# Fitting a nanobody to Ras suppressor protein 1

The starting design is a 123-residue nanobody lying across the strands and neighbouring loops of Ras suppressor protein 1 (RSU1, UniProt Q01730), a leucine-rich repeat protein. Every structure and outcome here is a model's prediction, not a laboratory measurement.

Target: SKSLKKLVEESREKNQPEVDMSDRGISSMLDVNGLFSLAHITQLVLSHNKLTTVPPNVAELKNLEVLNFFNNQIEELPTQISSLQKLKHLNLGMNRLNTLPRGFGSSRLLEVLELTYNNLNEHSLPGNFFYLTTLRALYLSDNDFEILPPDIGKLTKLQILSLRDNDLISLPKEIGELTQLKELHIQGNRLTVLPPELGNLDLTGQKQVFKAENNPWVTPIADQFQLGVSHVFEYIRSETYKYLYGRHMQANPEPPKKNNDKSKKISRKPLAAKNK

Starting nanobody: QGQLVESGGGLVQPGGSLRLSCADAGFTFDLYAMAWYRQAPGKERELVARITYGGRTNYADSVKGRFTISRDNAKSTLYLQMNSLKPEDTAMYYCAATKYTEWDLRPTSFDYWGQGTRVTVSA

This is the structural model for those sequences.
Amino acid sequence: SKSLKKLVEESREKNQPEVDMSDRGISSMLDVNGLFSLAHITQLVLSHNKLTTVPPNVAELKNLEVLNFFNNQIEELPTQISSLQKLKHLNLGMNRLNTLPRGFGSSRLLEVLELTYNNLNEHSLPGNFFYLTTLRALYLSDNDFEILPPDIGKLTKLQILSLRDNDLISLPKEIGELTQLKELHIQGNRLTVLPPELGNLDLTGQKQVFKAENNPWVTPIADQFQLGVSHVFEYIRSETYKYLYGRHMQANPEPPKKNNDKSKKISRKPLAAKNK
Amino acid sequence: QGQLVESGGGLVQPGGSLRLSCADAGFTFDLYAMAWYRQAPGKERELVARITYGGRTNYADSVKGRFTISRDNAKSTLYLQMNSLKPEDTAMYYCAATKYTEWDLRPTSFDYWGQGTRVTVSA
């Protein structure tokens, strides 16, 4: 394979818009000489490296549309990440993030945000996070969310929302405002009931995905799941269920016991490099 | 839910061309990375070509310059244009889709697979 120096030189000389530096043992972007001079690039892949931080210099790559940090050890992002105004696809999966920087929601064109396998919770989201109204896919699986903020309803272009394997105890009624949603993944949480407003969505058809297994559903809902997803949606649309849900939420019962074993989130290993 | 269907395979003479298609029956097609894999008899399944949601492509060395992967997001269809076909290209060709991990090409990382379409290049 070519050295990092040669990759940078070839991109500069040939005006190549895409640079792949995956699986190179990189510990700091600042160690890659000339990287930040490549103002022409639209795609930068740094997956499967050993990055712990991202320097503010990332903002110098102002034409980036795709930025991939999958499977690193990143603990924080610089506020300057949001100045990448052409960014459409940001992959931060399999990192060590417990917060997102102030102003993160200022990205104007972001369509796909991958945050799977981090240490995020609802307090990790900056105040303007839900200004990311261009998002079509949001992956928050394998984090520590206990609630999903009601402002999720502002992300009206969402087609995919993945919340798999969090600690969610409820879903907000505003989930029903996501009328373009085609895939909802809520398996592996602490959910006992579904908001009736979820019934406003069409998630039971051939072109849709609804995954909800491994939750401590109350018996009336669990029984419907045994019959099939279409029966679940018919039930949550009924007046009988709306009454049950209202009573359940008003009673505010103690949430199901939290799973304290987070070994899959603690014992992450870098994935192997791309198949050779 | 989530189903890929390949078509366009067949018998062709060396030097000929074929165009494979893969229709998505249940995905948010343009939000997935897509790939073509192939498996010749007695061999392991191998990557042929991959395309991201944004159109960036990657090819196996054995097909570079001869095959072109493309996608039509409006029609939810993935294509593989195969030119200058060789007997070594004879294989079952599979369409695959995975969630957003542009550079992770391992077969086990793909969420969905089609049933395959056969391509035979006669010696």
């Amino acid at each position: 394979s070519k050295s990092l120096k040669k990759l940078v030189e070839e991109s500069r000389e040939k005006n190549q818009p895409e640079v792949d530096m995956s699986d190179r043992g990189i510990s700091s972007m600042l160690d890659v000489n000339g990287l930040f001079s490549l103002a022409h690039i639209t795609q930068l892949v740094l997956s499967h490296n050993k990055l712990t931080t991202v320097p503010p210099n990332v903002a110098e790559l102002k034409n980036l549309e795709v930025l991939n940090f999958f499977n690193n050890q990143i603990e924080e992002l610089p506020t300057q990440i949001s100045s990448l105004q052409k960014l459409k696809h940001l992959n931060l999966g399999m990192n060590r993030l417990n917060t997102l920087p102030r102003g993160f929601g200022s990205s104007r064109l972001l369509e796909v945000l991958e945050l799977t396998y981090n240490n995020l919770n609802e307090h990790s989201l900056p105040g303007n996070f839900f200004y990311l109204t261009t998002l079509r896919a949001l992956y928050l699986s394998d984090n520590d969310f206990e609630i999903l903020p009601p402002d999720i309803g502002k992300l009206t272009k969402l087609q995919i929302l993945s919340l798999r394997d969090n600690d969610l105890i409820s879903l907000p009624k505003e989930i029903g405002e996501l009328t373009q949603l085609k895939e909802l993944h809520i398996q592996g949480n602490r959910l006992t009931v579904l908001p009736p407003e979820l019934g406003n969505l069409d998630l039971t058809g051939q072109k849709q995905v609804f995954k909800a297994e491994n939750n401590p559903w109350v018996t009336p809902i669990a029984d419907q799941f045994q019959l099939g997803v279409s029966h679940v949606f018919e039930y949550i649309r009924s007046e009988t269920y709306k009454y049950l849900y209202g009573r359940h939420m008003q009673a505010n019962p103690e949430p199901p016991k939290k799973n304290n074993d987070k070994s899959k989130k603690i014992s992450r290993k870098p994935l192997a490099a791309k198949n050779k | 839910q989530g189903q890929l269907v390949e078509s366009g395979g067949g018998l062709v003479q060396p030097g000929g061309s074929l165009r494979l298609s893969c229709a998505d029956a249940g995905f948010t097609f343009d939000l997935y990375a897509m790939a073509w894999y192939r498996q010749a008899p007695g061999k392991e399944r191998e990557l042929v070509a991959r395309i991201t949601y944004g159109g960036r492509t990657n090819y196996a060395d054995s097909v570079k310059g001869r095959f072109t992967i493309s996608r039509d997001n409006a029609k939810s269809t993935l294509y593989l244009q195969m030119n200058s076909l060789k007997p070594e290209d004879t294989a079952m060709y599979y369409c695959a889709a995975t969630k957003y991990t542009e550079w992770d090409l391992r077969p086990t990382s793909f969420d969905y697979w089609g049933q395959g379409t056969r391509v035979t290049v006669s010696a």

Numbering runs sequentially along each chain rather than following an antibody scheme. Of the nanobody's three binding loops, CDR1 does most of the touching: T28 and L31 rest on target I160, D30 forms a salt bridge with target R136, and Y32 hydrogen-bonds to target E183. CDR2 reaches target H89 and E18, while CDR3 sets R106 against target N275.

## CDR3 and CDR2 across the strands

What does K99L do in CDR3? The mutant is predicted to bind about as well as the start. Lysine sits near the like-charged target R164, whereas leucine nestles against target Y139, I160 and H185 in a shifted pose. The chemistry looks friendlier, but it is not enough alone, and the start remains the current lead.

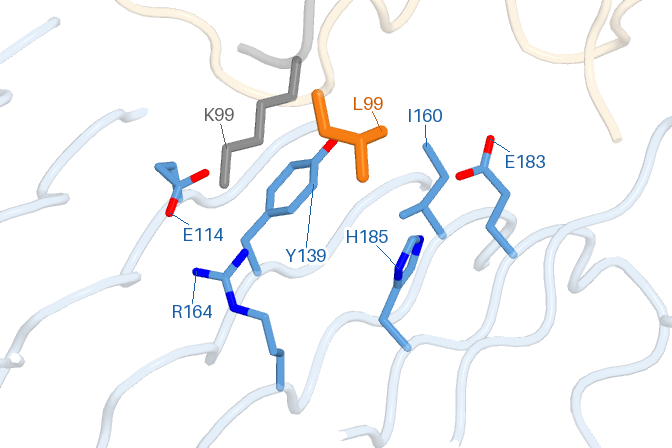
K99L near target Y139, I160, R164 and H185, with the old side chain gray, the new one orange and target residues blue. Here and below, any dashes link polar atoms that lie close in one sampled model; only those that persist from model to model count as bonds in the text.

How about G54E/D104R? Predicted binding hardly moves, so neither is kept. Glutamate hydrogen-bonds to target H89, where glycine had no steady partner, and position 104 leaves the edge of target L271 for a salt bridge with target D23. Such polar contacts may only repay the cost of shedding water.

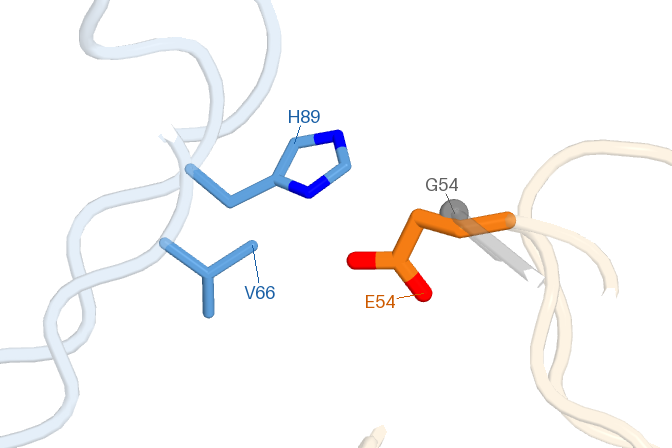
G54E beside target V66 and H89.

And G54E/Y100W/D104Y? This mutant is also predicted to match the start, which stays the current lead. Y100 only grazes target N91 and E114, while the larger tryptophan covers them along with target L90, V112 and Y139. Y104 meets target F70, and E54 makes only glancing contact.

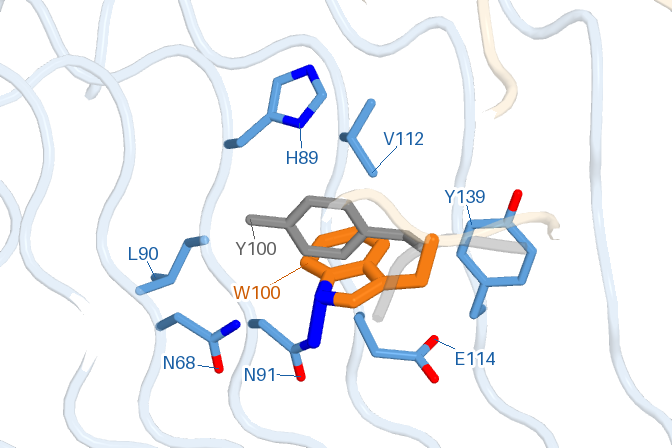
Y100W among target N91, V112, E114 and Y139.

What comes of A97R/K99L/S109E/F110Y? Binding is predicted to stay level, and the set is dropped. Target R164 loses its lysine neighbour and gains a salt bridge from E109 and a hydrogen bond from Y110. L99 meets target H185, and R97 brushes target E183. These contacts don't explain the lack of progress.

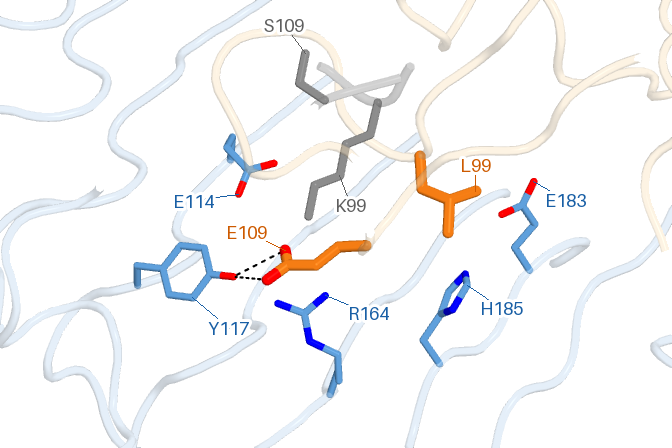
K99L and S109E with target Y117, R164 and H185.

How does G54E/K99L/Y100W/L105D fare? It is predicted to bind better and becomes the current lead. The pose shifts, seating E54 on target V66, L99 on target Y139, I160 and H185, and W100 on target F70 and R268. D105 just skims target L271. Burying leucine and tryptophan plausibly helps, but both also appear in neutral mutants, so the credit belongs to the combination.

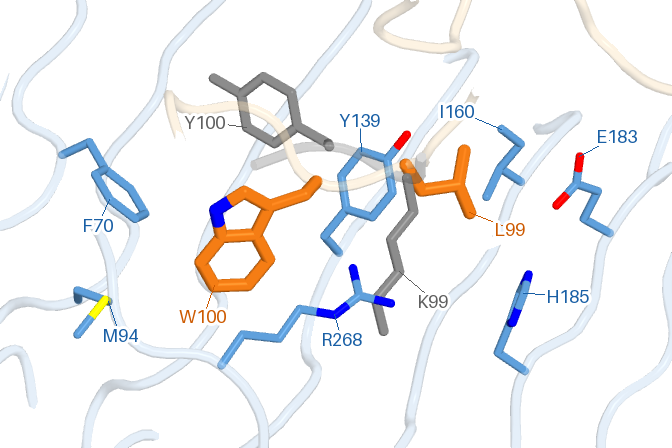
Y100W and K99L near target F70, Y139, I160 and R268, with the old binder overlaid on the new pose.

## The target's tail and the CDR1 patch

What happens with F27D/D104R/R106L? The prediction is essentially unchanged, and the current lead stands. D27 forms a salt bridge with target K182, R104 hydrogen-bonds to the backbone of target S267, and L106 finds no partner. Meanwhile binder T98 and D111 lose their bonds to target R268, perhaps cancelling the gains.

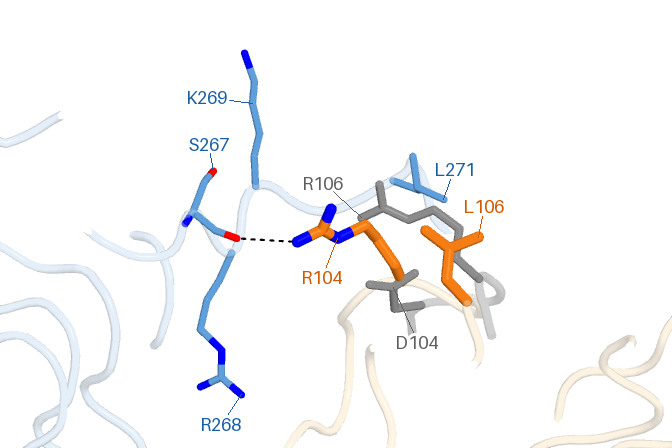
D104R and R106L beside target S267, R268, K269 and L271.

What about D104W/R106L/S109E? It is predicted to bind no better or worse, and is set aside. In a shifted pose, tryptophan lies against target H48 and A272, where aspartate only skirted the target's C-terminal tail. Position 109, however, loses its backbone hydrogen bond to target R268, and L106 scarcely reaches target N275.

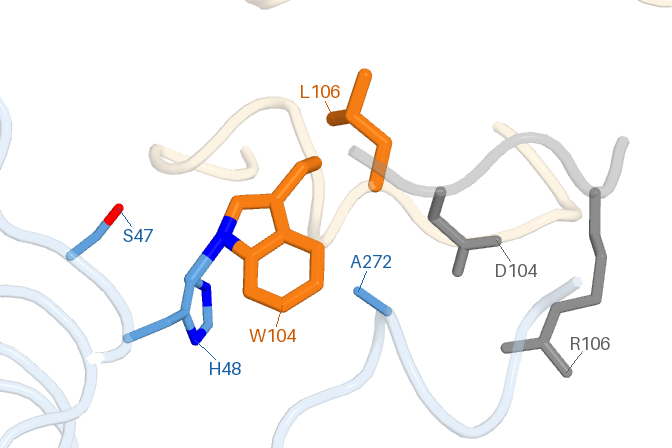
D104W and R106L with target S47, H48 and A272, the old binder overlaid on the new pose.

Does R106L matter alone? Predicted binding stays about the same. Arginine only brushes target R268 and K269, and leucine holds no steady contact, so little seems to be at stake here. The current lead keeps R106.

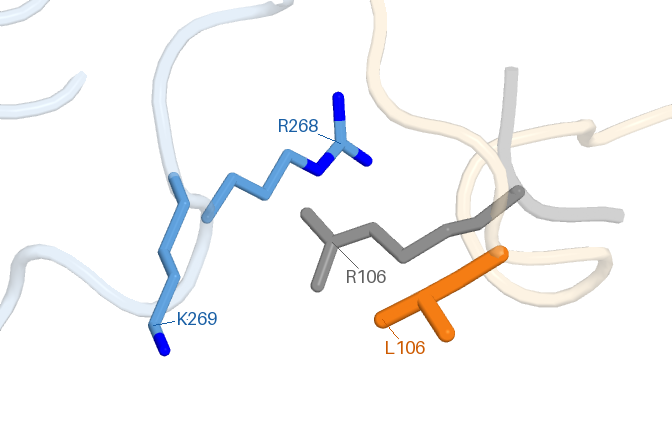
R106L near target R268 and K269.

Where does F27D/L31F/D104R land? This mutant is predicted to bind far worse and is discarded. Locally it looks attractive: D27 pairs with target K182 and K207, and F31 adds target V112, A137 and Q159 to leucine's contacts. But the pose shifts, R104 leaves the tail for target N91, and binder Q1 loses its hydrogen bonds to target Q206 and Q208. That rearrangement may outweigh the local gains.

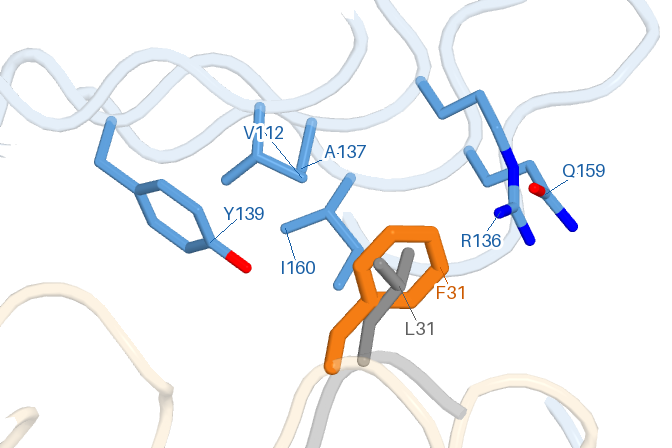
L31F among target V112, R136, A137, Q159 and I160.

And F27D/W103P/D104R/F110Y? It is predicted to bind slightly better, making it the current lead. D27 forms a salt bridge with target K182, where phenylalanine made only faint contacts nearby, and R104 settles onto target L271. Neither P103 nor Y110 touches the target steadily. Proline might restrain CDR3 in a useful shape, though no mutant tests it alone.

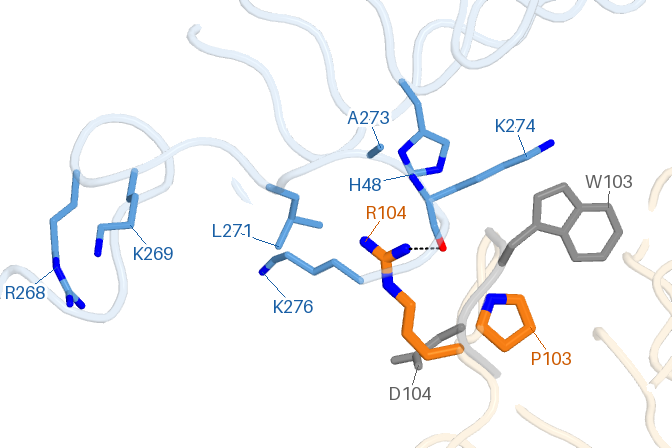
D104R and W103P near target R268, L271 and K274.

What does L31F/S109E do here? Binding is predicted to be better, and both mutations join the current lead. Phenylalanine keeps leucine's contacts with target R136, A137 and I160 and extends to target V112 and Q159, a broad ring suiting this partly hydrophobic patch. E109 forms a salt bridge with target K274, where serine had no partner.

Neither mutation can claim the gain alone. F31 touches the same residues in the much poorer F27D/L31F/D104R mutant, which differs from this design only at CDR3 positions 103, 109 and 110. The fit of CDR1 therefore seems to pay off only with a compatible CDR3.

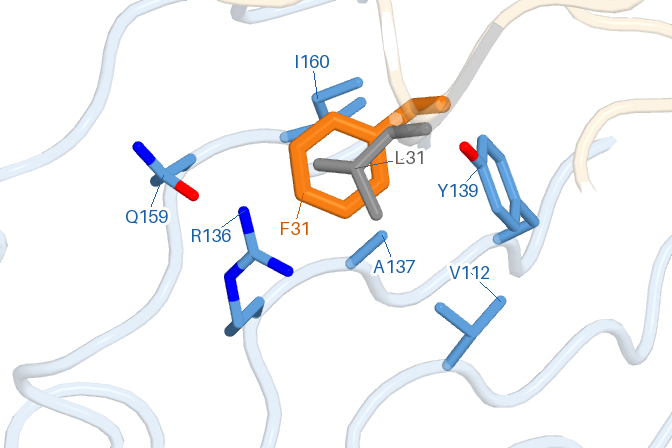
L31F against target V112, R136, A137, Q159 and I160.

Does R106L/T108S change anything? The mutant is predicted to bind much like the current lead and is not adopted. Leucine gives up arginine's contact with target K274, which suggests that contact is dispensable. Position 108 has no steady partner as either threonine or serine.

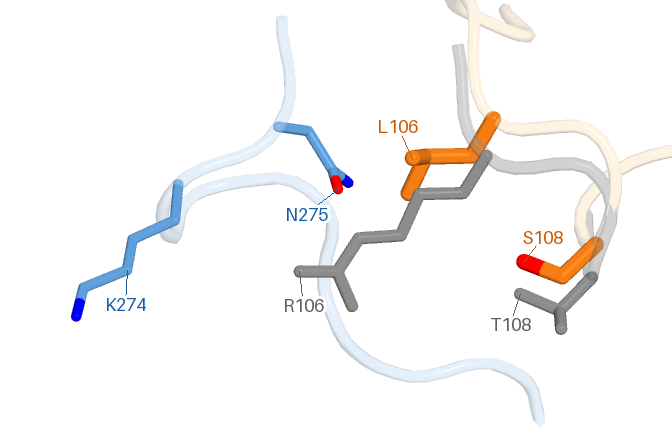
R106L and T108S near target K274 and N275.

## Along the strands, from V45 to V209

What is the effect of R56Q in CDR2? It is predicted to bind far worse, so arginine stays. R56 lies against target V45, whereas the shorter, neutral glutamine only grazes target Q43 and V45. Binder L99 also loses target Y139, and binder Q1 leaves target E183. Arginine's reach or charge may steady the wider interface, though its modest direct contact doesn't explain so large a drop.

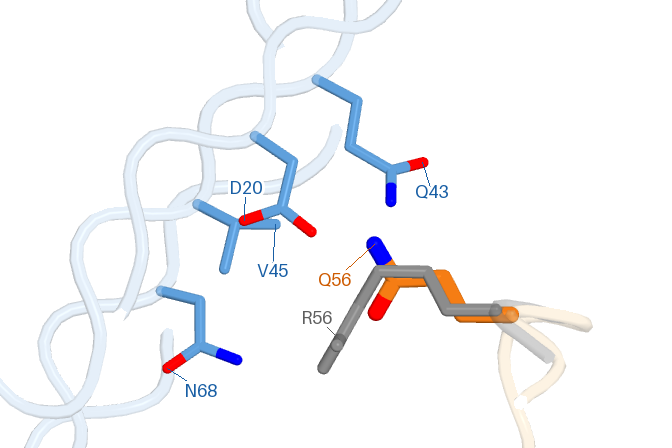
R56Q with target D20, Q43, V45 and N68.

How does L99M/R106L/T108S compare? Predicted binding is about equal, leaving the current lead in place. Methionine keeps target Y139 and trades target I160 for H185, while L106 and S108 make no steady contact. Since R106L/T108S is neutral by itself, position 99 appears to accept either hydrophobic side chain.

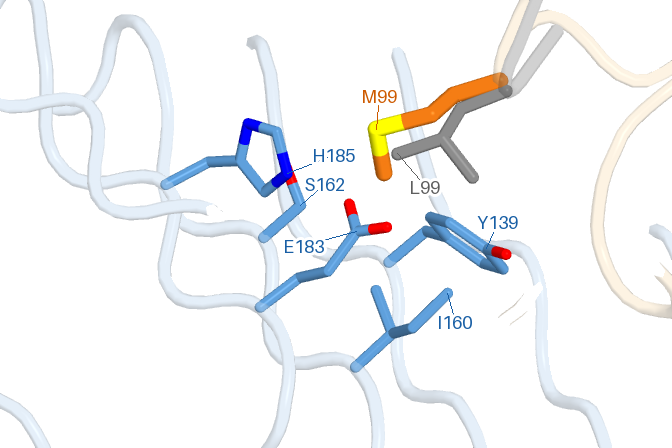
L99M beside target Y139, I160 and H185.

What about Y112L, at the base of CDR3? This mutant is predicted to bind worse, and tyrosine is retained. Y112 lightly touches target V209 and K211, and leucine loses even that. Binder Q1 and Y32 also lose contacts with target E183, hinting that the tyrosine helps position other binder residues.

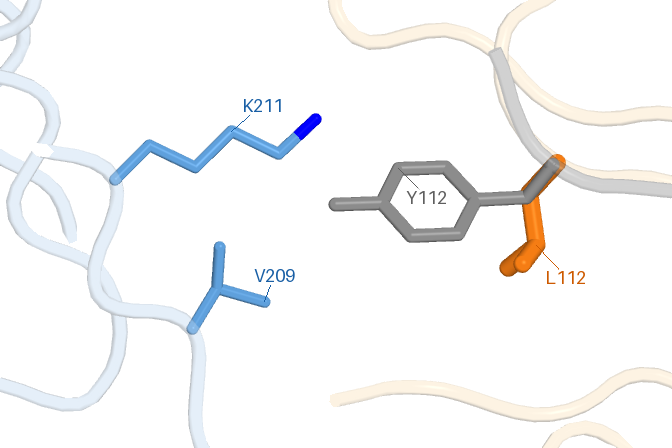
Y112L near target V209 and K211.

## The whole interface

The best design carries F27D/L31F/G54E/K99L/Y100W/W103P/D104R/L105D/S109E/F110Y. It is predicted to bind far better than the start, with a confidently modelled interface.

Final nanobody: QGQLVESGGGLVQPGGSLRLSCADAGDTFDFYAMAWYRQAPGKERELVARITYEGRTNYADSVKGRFTISRDNAKSTLYLQMNSLKPEDTAMYYCAATLWTEPRDRPTEYDYWGQGTRVTVSA

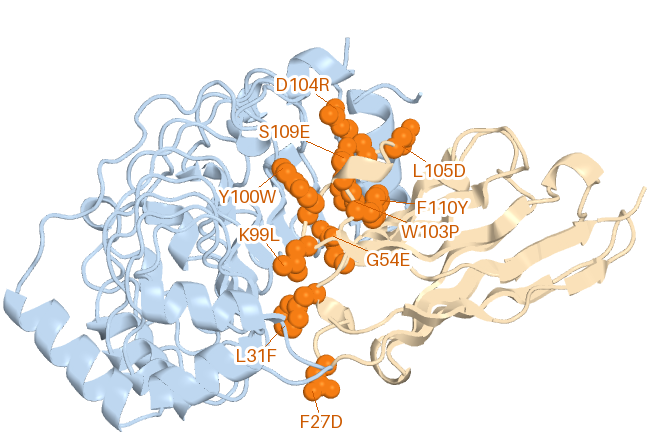
The final complex, with the target pale blue, the binder pale orange and side chains that differ from the start as orange spheres.

The predictions favor a binder that lays hydrophobic side chains across the target's strands: an aromatic F31 on target V112, A137 and I160, leucine or methionine at 99 on target Y139, and W100 on target F70, M94 and Y117. Polar partners surround them. Binder T28 and Y32 hydrogen-bond to target E183, and binder T101 and E102 to target N91 and N68. Acidic binder residues 27, 30 and 109 face target K182, R136 and K274 respectively, while binder R104 holds the tail at target L271 and N275.

They also favor keeping the binder's long, basic R56 and aromatic Y112, avoiding glutamine and leucine there, while positions 106 and 108 tolerate the changes tried. Extra contacts alone are a poor guide: every predicted gain here comes from a combination, so each side chain is best judged together with the loops around it.